Design review of an antibody Fv against a Bacteroidota SMI1/KNR4 family protein

Target sequence: MNMRAKNTRETITRASALPFAETYKPCDTDQLEKFIDRLITSGHGWSDEITDFLTISNGFFYNGIYVYSLGSDETPDFMDMITANLQWDIADRLPGCVMFGRSDEEVYVYNQPENKFQILDLTGWDEYYAFDTMNELLEFVISERI

Starting Fv: VH: QVQLQESGPGLVKPSETLSLTCTVSGFSDTDKSKHWVRQAPGKGLEWLGVISHSGITDYNTPFTSRLTISVDTSKNQFSLKLSSVTAADTAVYYCARWEPAVFDHWGQGTLVTVSS VL: EIVLTQSPDFQSVTPKEKVTITCRASQSVNYNLHWYQQKPDQSPKLLIKHASTLQSGIPSRFSGSGSGTDFTLTINSLEAEDAATYYCQQSMYAPLTFGQGTKLEIK

Modelled complex:
């Protein structure tokens, strides 16, 4: 297990111990490949950090925060990553980006052209915060909700 | 199949501590969060608090100073203690199992009356 | 704290008619809104989860819709056994909260 995957597992382990946290069955990388290819072919970006997360918990919810699932047979349709990126027209709105999560007022994206993880305003799509890693973004938003 | 059953005294004097136990039966239920919900006579449902599978608790704001939820895994039991009760705490008390994001199994409920 | 307001508080209904109950949240709960049925002297019973997903074993005459702040429970041909009190519940934010209830009685 590389250092990135160890950090992701530690983040999810801490989050899953919280009351009301929802974690979902992990998916292996082979199962994700065709869905990732659909996103990339559609003009989205992708980070191996998102893969690392989904292979530990394919979807996540805690206290108003969602991480989308990919190719899941157990999460509700509103938690599906492909559906969410189509609904918000991310390929045209933010070329080379993928929306991997949200809250009620914010969206969480990976920006591949700039290689950063961002929290954007849902209404205006302005950057509130940027992070080098997905785990930093997730720890930031989860810690505000404890 | 999972079943929950509340037990404890049906009558508690004002200023004393209300104490209830929920016994969980059914195979492999130790990994689910357990909640207490109450319903005053003729009123709606009020969420009291939760104990997670890791033993972490969270309590509804009005109860943070009076409520204790605990678990005894050796007996498949979890309990509620509500201190300093008044007539306003008269209610049917339910224990319930959390299956993200819903209460899919409930106990039958037990009426606790707070009266001199 | 999220306040859930149901409407109506009470409704007297005729069998076979369509019944609609609403739940409005004081702020968005996205799809994290669930419906329960409670008959007299019984514990609540889950009907609908995540706004529109019917719980296993629940008759198909029950349905749910909505997202954000406005939600609807529909009974599409009321049966006598549907006389009960109905509650919505949100799971978006702690503390978990319930609506005040809607009581249905048979005319």
């Amino acid at each position: 297990m590389n250092m990135r995957a160890k950090n992701t597992r530690e983040t999810i382990t801490r989050a899953s111990a919280l009351p009301f946290a929802e974690t979902y069955k992990p998916c292996d990388t082979d199962q994700l490949e065709k869905f990732i290819d659909r996103l990339i072919t559609s003009g989205h970006g992708w980070s191996d950090e998102i893969t690392d997360f989904l292979t530990i918990s394919n979807g996540f919810f805690y206290n108003g925060i969602y991480v989308y699932s990919l190719g899941s047979d157990e999460t509700p349709d509103f938690m599906d990553m492909i559906t969410a990126n189509l609904q918000w027209d991310i390929a045209d709105r933010l070329p080379g980006c993928v929306m991997f999560g949200r809250s009620d007022e914010e969206v969480y994206v990976y920006n591949q052209p700039e290689n950063k993880f961002q929290i954007l305003d849902l209404t205006g799509w302005d950057e509130y915060y940027a992070f080098d890693t997905m785990n930093e973004l997730l720890e930031f938003v989860i810690s505000e909700r404890i | 199949q999972v079943q929950l059953q509340e037990s404890g005294p049906g009558l508690v004097k004002p200023s004393e501590t209300l104490s209830l136990t929920c016994t969980v039966s059914g195979f492999s239920d130790t990994d689910k969060s357990k909640h207490w919900v109450r319903q005053a006579p003729g009123k709606g449902l009020e969420w009291l608090g939760v104990i997670s599978h890791s033993g972490i608790t969270d309590y509804n704001t009005p109860f943070t100073s009076r409520l204790t939820i605990s678990v005894d895994t050796s007996k498949n039991q979890f309990s509620l203690k509500l201190s300093s009760v008044t007539a306003a705490d008269t209610a049917v008390y339910y224990c319930a199992r959390w299956e993200p994001a819903v209460f899919d199994h409930w106990g039958q409920g037990t009426l606790v009356t707070v009266s001199s | 704290e999220i306040v859930l307001t149901q409407s109506p508080d009470f409704q007297s209904v005729t069998p076979k008619e369509k019944v609609t109950i609403t739940c409005r949240a004081s702020q968005s709960v996205n799809y994290n809104l669930h419906w329960y049925q409670q008959k007299p002297d019984q514990s609540p019973k889950l009907l609908i989860k995540h706004a529109s997903t019917l719980q296993s074993g629940i008759p198909s005459r029950f349905s749910g819709s909505g997202s954000g702040t406005d939600f609807t429970l529909t009974i599409n041909s009321l049966e006598a056994e549907d006389a009960a009190t109905y509650y919505c519940q949100q799971s978006m934010y702690a503390p978990l909260t319930f609506g005040q209830g809607t009581k249905l009685e048979i005319k």

Binder residues carry H: or L: for the heavy or light chain, and target residues have no prefix. Numbering is sequential along each chain and follows no antibody scheme.

The heavy chain meets the target from Ala17 to Glu22, where Phe20 lies among residues from both binder chains. The light chain covers Phe61 and Tyr66, which sit in strands, and the loop residues Asn63, Gly64, Pro76, Phe78 and Asp104. All structures and outcomes here come from computational prediction, with no assay behind them. Each candidate is built on and compared with the incumbent, the best design so far.

Candidate 1. L:N30I, in CDR-L1, is predicted to be helpful and becomes the incumbent. The asparagine hydrogen-bonds to Tyr66 and rests against it. Isoleucine gives up the bond, keeps the ring contact and also reaches Arg102 and Asp104. Broader packing plausibly outweighs this loss and that of a backbone hydrogen bond from L:Ala94 to Asn63.

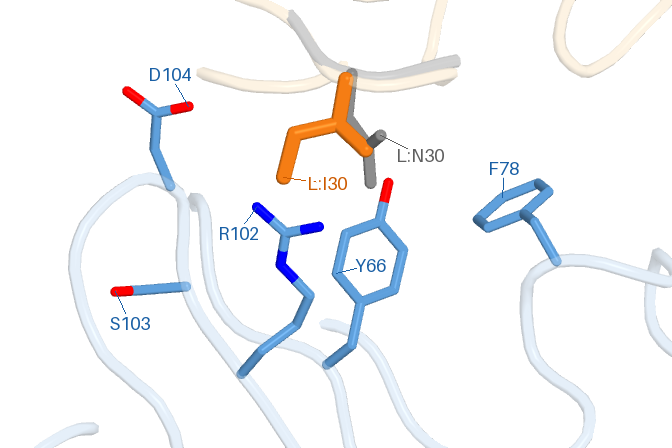
L:N30I beside Tyr66, Arg102 and Asp104, with the old side chain gray, the new one orange and target residues blue. Each close-up shows one of several predicted models, with close polar atoms joined by dashes; only those that persist from model to model count as bonds in the text.

Candidate 2. Together, L:Y31G and L:Y93K are predicted to be helpful, and both are carried forward. Glycine all but removes the contact between L:31 and Phe78, which L:Ile30 now touches. In CDR-L3, lysine trades the tyrosine's packing against Asn63 and Gly64 for a salt bridge with Asp104. L:Ala94 recovers its bond to Asn63, while L:Ser28 loses one to Asp104. Either change could account for the gain.

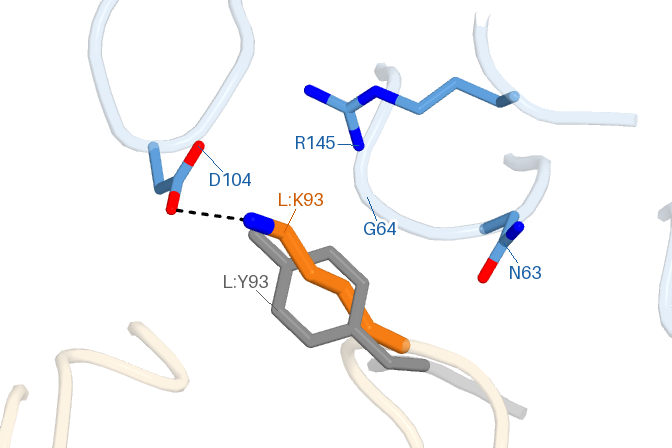
L:Y93K with Asn63, Gly64, Asp104 and Arg145.

Candidate 3. The pairing of H:S54G with L:I30F is predicted to be strongly harmful and is dropped. In CDR-H2, glycine loses the serine's hydrogen bond to the Ala17 backbone and most of its contact there. Phenylalanine meets the same residues as isoleucine: Tyr66, Phe78 and Arg102. Its ring may be too bulky for that space, but the two effects cannot be separated.

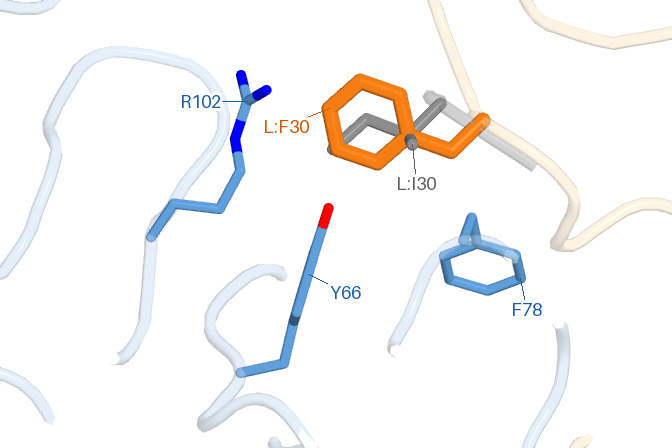
L:I30F among Tyr66, Phe78 and Arg102.

Candidate 4. H:H53Y with L:K93Y is predicted to be harmless but no improvement, so the incumbent stays. Either side chain at H:53 only grazes Ser16 and Ala17. The restored L:Tyr93 replaces the salt bridge with a hydrogen bond to Asp104 and again lies against Asn63 and Gly64. This suggests that both ways of engaging Asp104 serve about equally well.

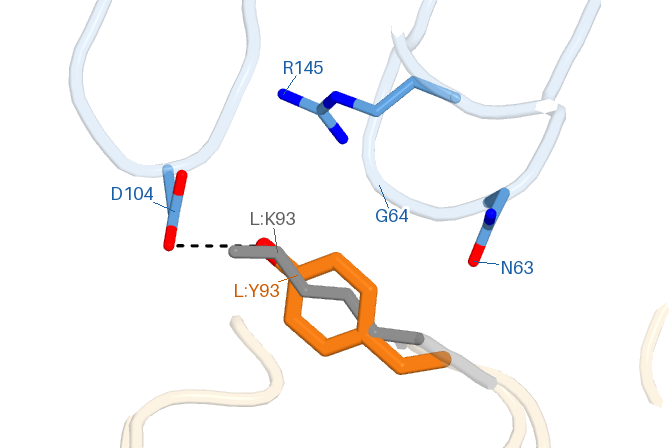
L:K93Y beside Asn63, Gly64, Asp104 and Arg145.

Candidate 5. In CDR-H3, H:A101M is predicted to be harmless, with no clear gain, and is not kept. The backbone hydrogen bond to Glu22 persists and the longer side chain reaches Phe61, an added contact that appears to count for little here.

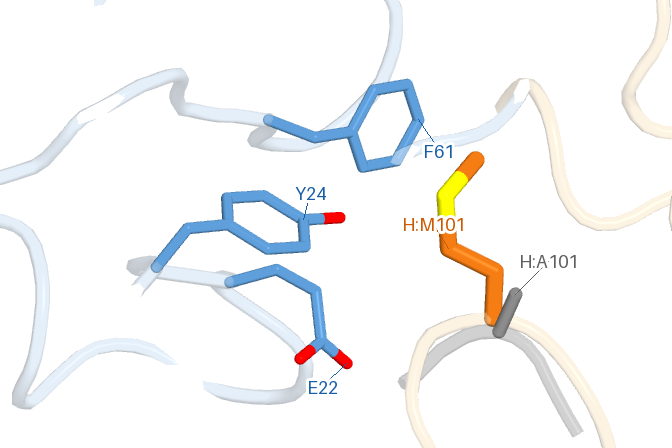
H:A101M near Glu22, Tyr24 and Phe61.

Candidate 6. Combining H:S54V and L:M92N is predicted to be helpful, giving a new incumbent. Valine keeps contact with Ala17 without the serine's hydrogen bond, so that bond seems dispensable. At L:92, asparagine retains the main-chain hydrogen bond with Gly64 and exchanges the methionine's packing against Gly64 and Asp104 for a hydrogen bond to Tyr66. A short amide is a natural partner for a tyrosine hydroxyl, though neither change is tested alone.

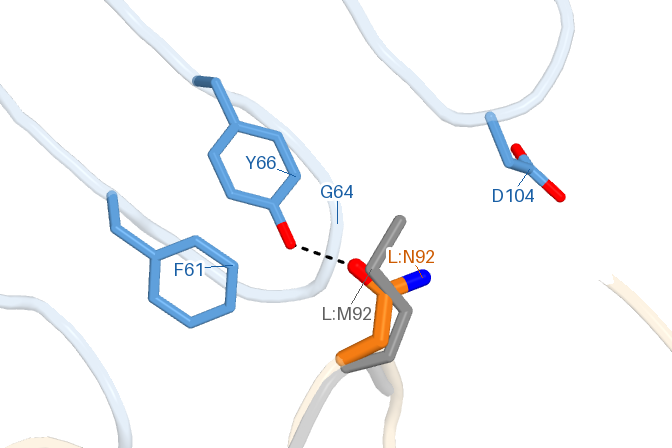
L:M92N with Phe61, Gly64, Tyr66 and Asp104.

Candidate 7. L:K93D is predicted to be strongly harmful, and lysine stays. The lysine forms a salt bridge with Asp104, despite lying near the positive Arg145. Aspartate removes that bridge and puts a second negative charge beside Asp104. Turning attraction into repulsion is the likely cause.

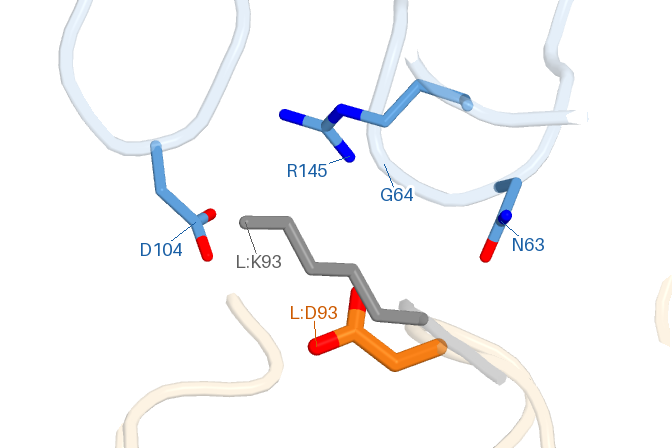
L:K93D near Asp104 and Arg145.

Candidate 8. L:G31L is predicted to be harmful by a wide margin and is discarded. Leucine makes the contact with Phe78 that glycine nearly lacks, but L:Ile30 loses that ring, L:Asn92 loses its bond to Tyr66, and H:Asp58 loses contact with Phe20. Bulk here seems to disturb the surrounding fit, consistent with the gain in candidate 2, which removes a tyrosine from this position.

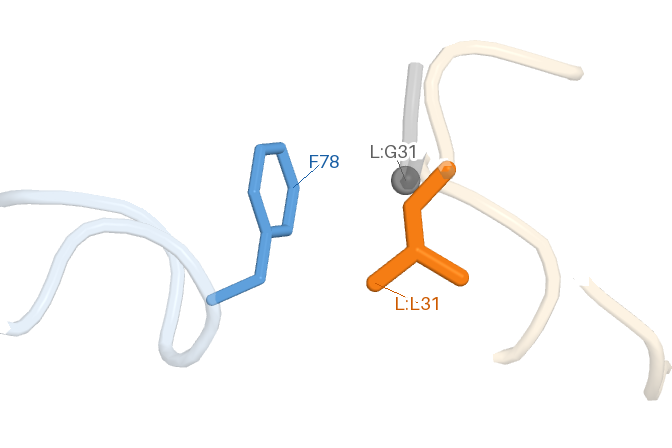
L:G31L beside Phe78.

Candidate 9. The change L:N92F is predicted to be harmful, so the incumbent stands. Phenylalanine keeps the main-chain bond with Gly64 and touches Phe61, Gly64, Tyr66 and Asp104, but gives up the hydrogen bond to Tyr66. More packing apparently cannot replace a compact polar group here.

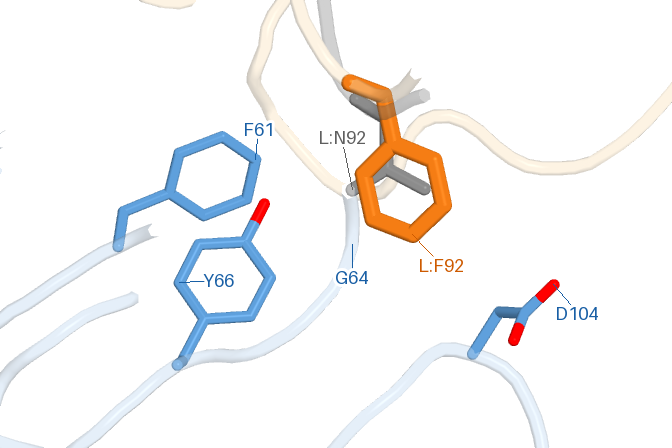
L:N92F among Phe61, Gly64, Tyr66 and Asp104.

Candidate 10. H:W98P plus L:S28D is predicted to be harmless, about level with the incumbent, and neither is retained. Proline loses the tryptophan's contact with Phe20, and the H:Ala101 backbone no longer bonds to Glu22. Meanwhile L:Asp28 forms a salt bridge with Arg102, where serine only brushes Asp104. A loss in CDR-H3 and a gain in CDR-L1 may cancel, or both may be small.

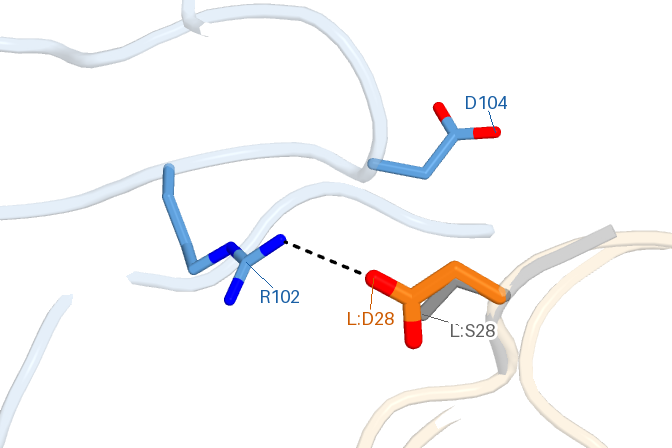
L:S28D with Arg102 and Asp104.

Candidate 11. H:A101M, now on an incumbent carrying H:Val54 and L:Asn92, is predicted to be helpful and is adopted. Methionine lies against both Phe61 and Pro76. Its backbone bond to Glu22 is lost, but H:Trp98 gains a hydrogen bond to that residue and L:Ile30 regains Asp104. The contrast with candidate 5 suggests that the intervening changes let this flexible hydrophobic side chain settle more favorably.

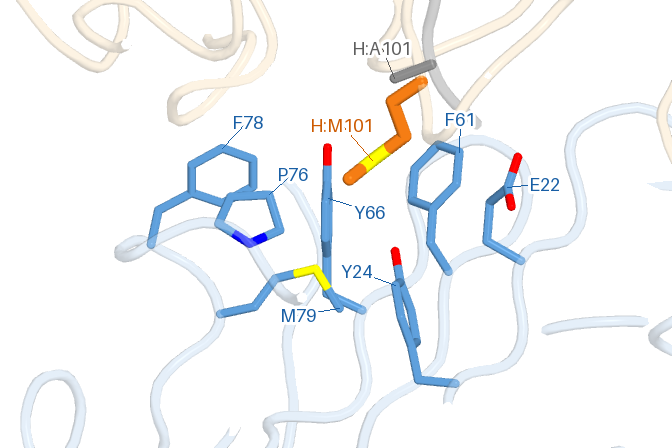
H:A101M with Glu22, Phe61, Pro76 and Phe78.

Candidate 12. L:N92E is predicted to be harmful and is set aside. Glutamate keeps the bonds to Gly64 and Tyr66 and adds packing against Tyr66, so its own contacts do not explain the result. L:Ile30 does lose touch with Asp104, and the extra length or a negative charge near that aspartate may be responsible.

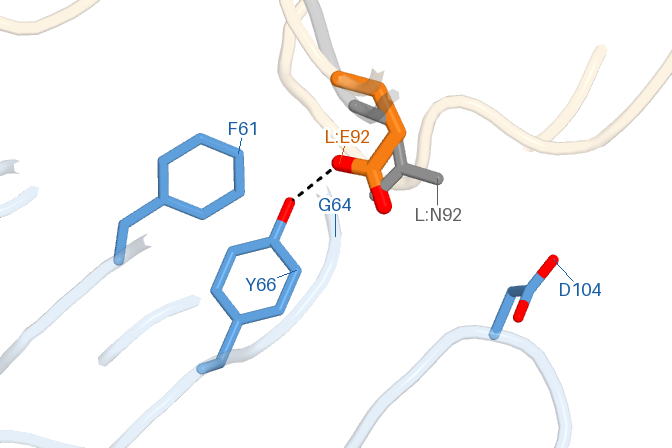
L:N92E beside Gly64, Tyr66 and Asp104.

Candidate 13. L:I30L is predicted to be harmful, leaving isoleucine in place. Leucine still meets Tyr66, Phe78 and Arg102 but no longer Asp104. Since the two side chains match in size and are similarly hydrophobic, the position of the branch probably matters.

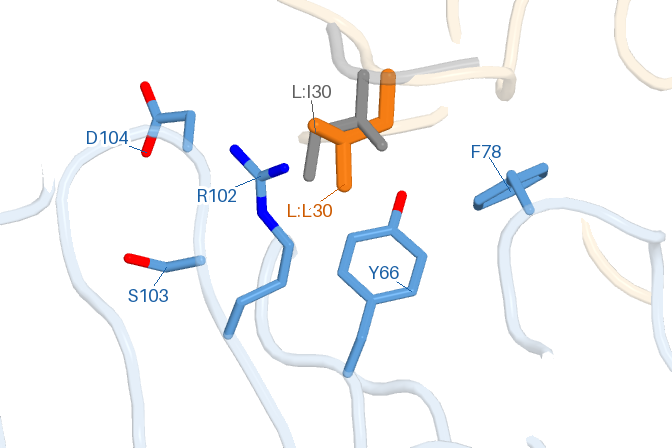
L:I30L among Tyr66, Phe78, Arg102 and Asp104.

Candidate 14. As a pair, H:W98Y and L:S91K are predicted to be harmful, and neither is kept. Tyrosine loses the tryptophan's packing against Phe20 and its hydrogen bond to Glu22. Lysine, replacing a serine that scarcely reaches Phe61, contacts Phe20 and Phe61 and forms a salt bridge with Glu22. The cost could come from losing the indole, from placing a charge against aromatic rings, or from both.

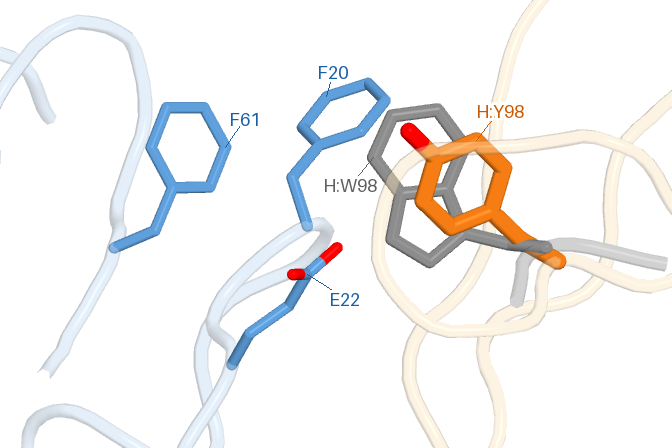
H:W98Y near Phe20, Glu22 and Phe61.

Candidate 15. H:P100Q and H:D104L, both in CDR-H3, are predicted to be helpful together and are adopted. Proline only skims Glu22 and Tyr24, whereas the glutamine's backbone hydrogen-bonds to Glu22. Replacing proline frees a backbone amide and relaxes the loop, which may permit this bond. Neither residue at H:104 makes lasting contact with the target, so any contribution from that change is probably indirect, and its share is unknown.

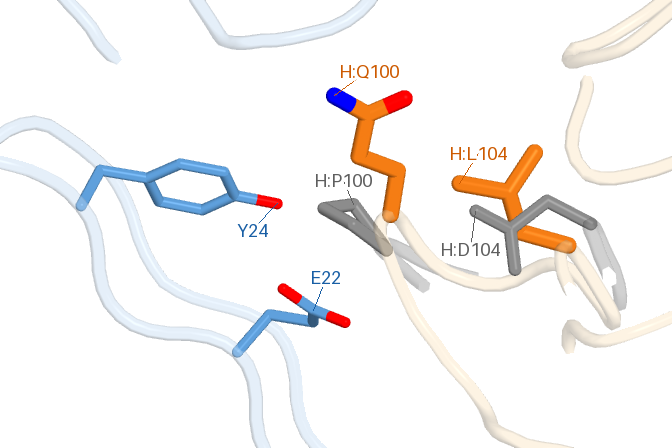
H:P100Q and H:D104L, shown with Glu22 and Tyr24.

Candidate 15 is the best design overall, predicted to be far better than the start and with a confidently modelled interface. It carries H:S54V, H:P100Q, H:A101M, H:D104L, L:N30I, L:Y31G, L:M92N and L:Y93K.

Final Fv: VH: QVQLQESGPGLVKPSETLSLTCTVSGFSDTDKSKHWVRQAPGKGLEWLGVISHVGITDYNTPFTSRLTISVDTSKNQFSLKLSSVTAADTAVYYCARWEQMVFLHWGQGTLVTVSS VL: EIVLTQSPDFQSVTPKEKVTITCRASQSVIGNLHWYQQKPDQSPKLLIKHASTLQSGIPSRFSGSGSGTDFTLTINSLEAEDAATYYCQQSNKAPLTFGQGTKLEIK

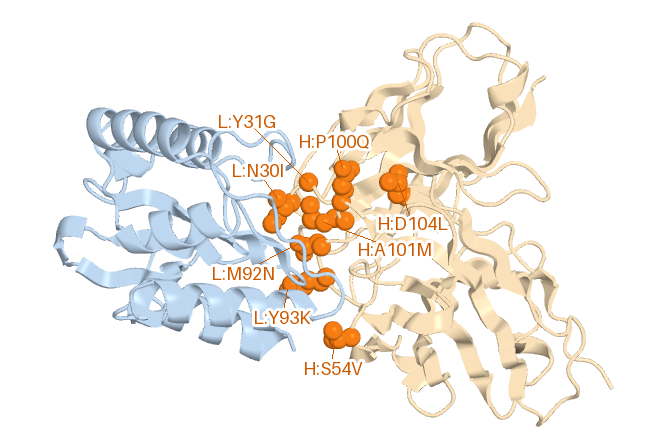
The final complex, with the target pale blue, the binder pale orange and side chains that differ from the start as orange spheres.

The predictions favor a binder that surrounds Phe20 with mostly aromatic and aliphatic side chains, here H:His35, H:Trp47, H:Val50, H:Trp98, L:Ala94 and L:Leu96, while CDR-H2 covers Ala17 and Pro19. Of those six positions, only H:98 is varied, and never alone. Glu22 takes hydrogen bonds from H:Trp98 and the CDR-H3 backbone. Methionine at H:101 is favored where it reaches both Phe61 and Pro76.

On the light chain, the predictions favor isoleucine at L:30 against Tyr66, Phe78, Arg102 and Asp104, with glycine beside it at L:31. They prefer a small neutral amide at L:92 for Tyr66, and a partner for Asp104 at L:93, either lysine or apparently tyrosine. They argue most strongly against bulk at L:31 and a negative charge at L:93, and also against leucine at L:30 and phenylalanine or glutamate at L:92.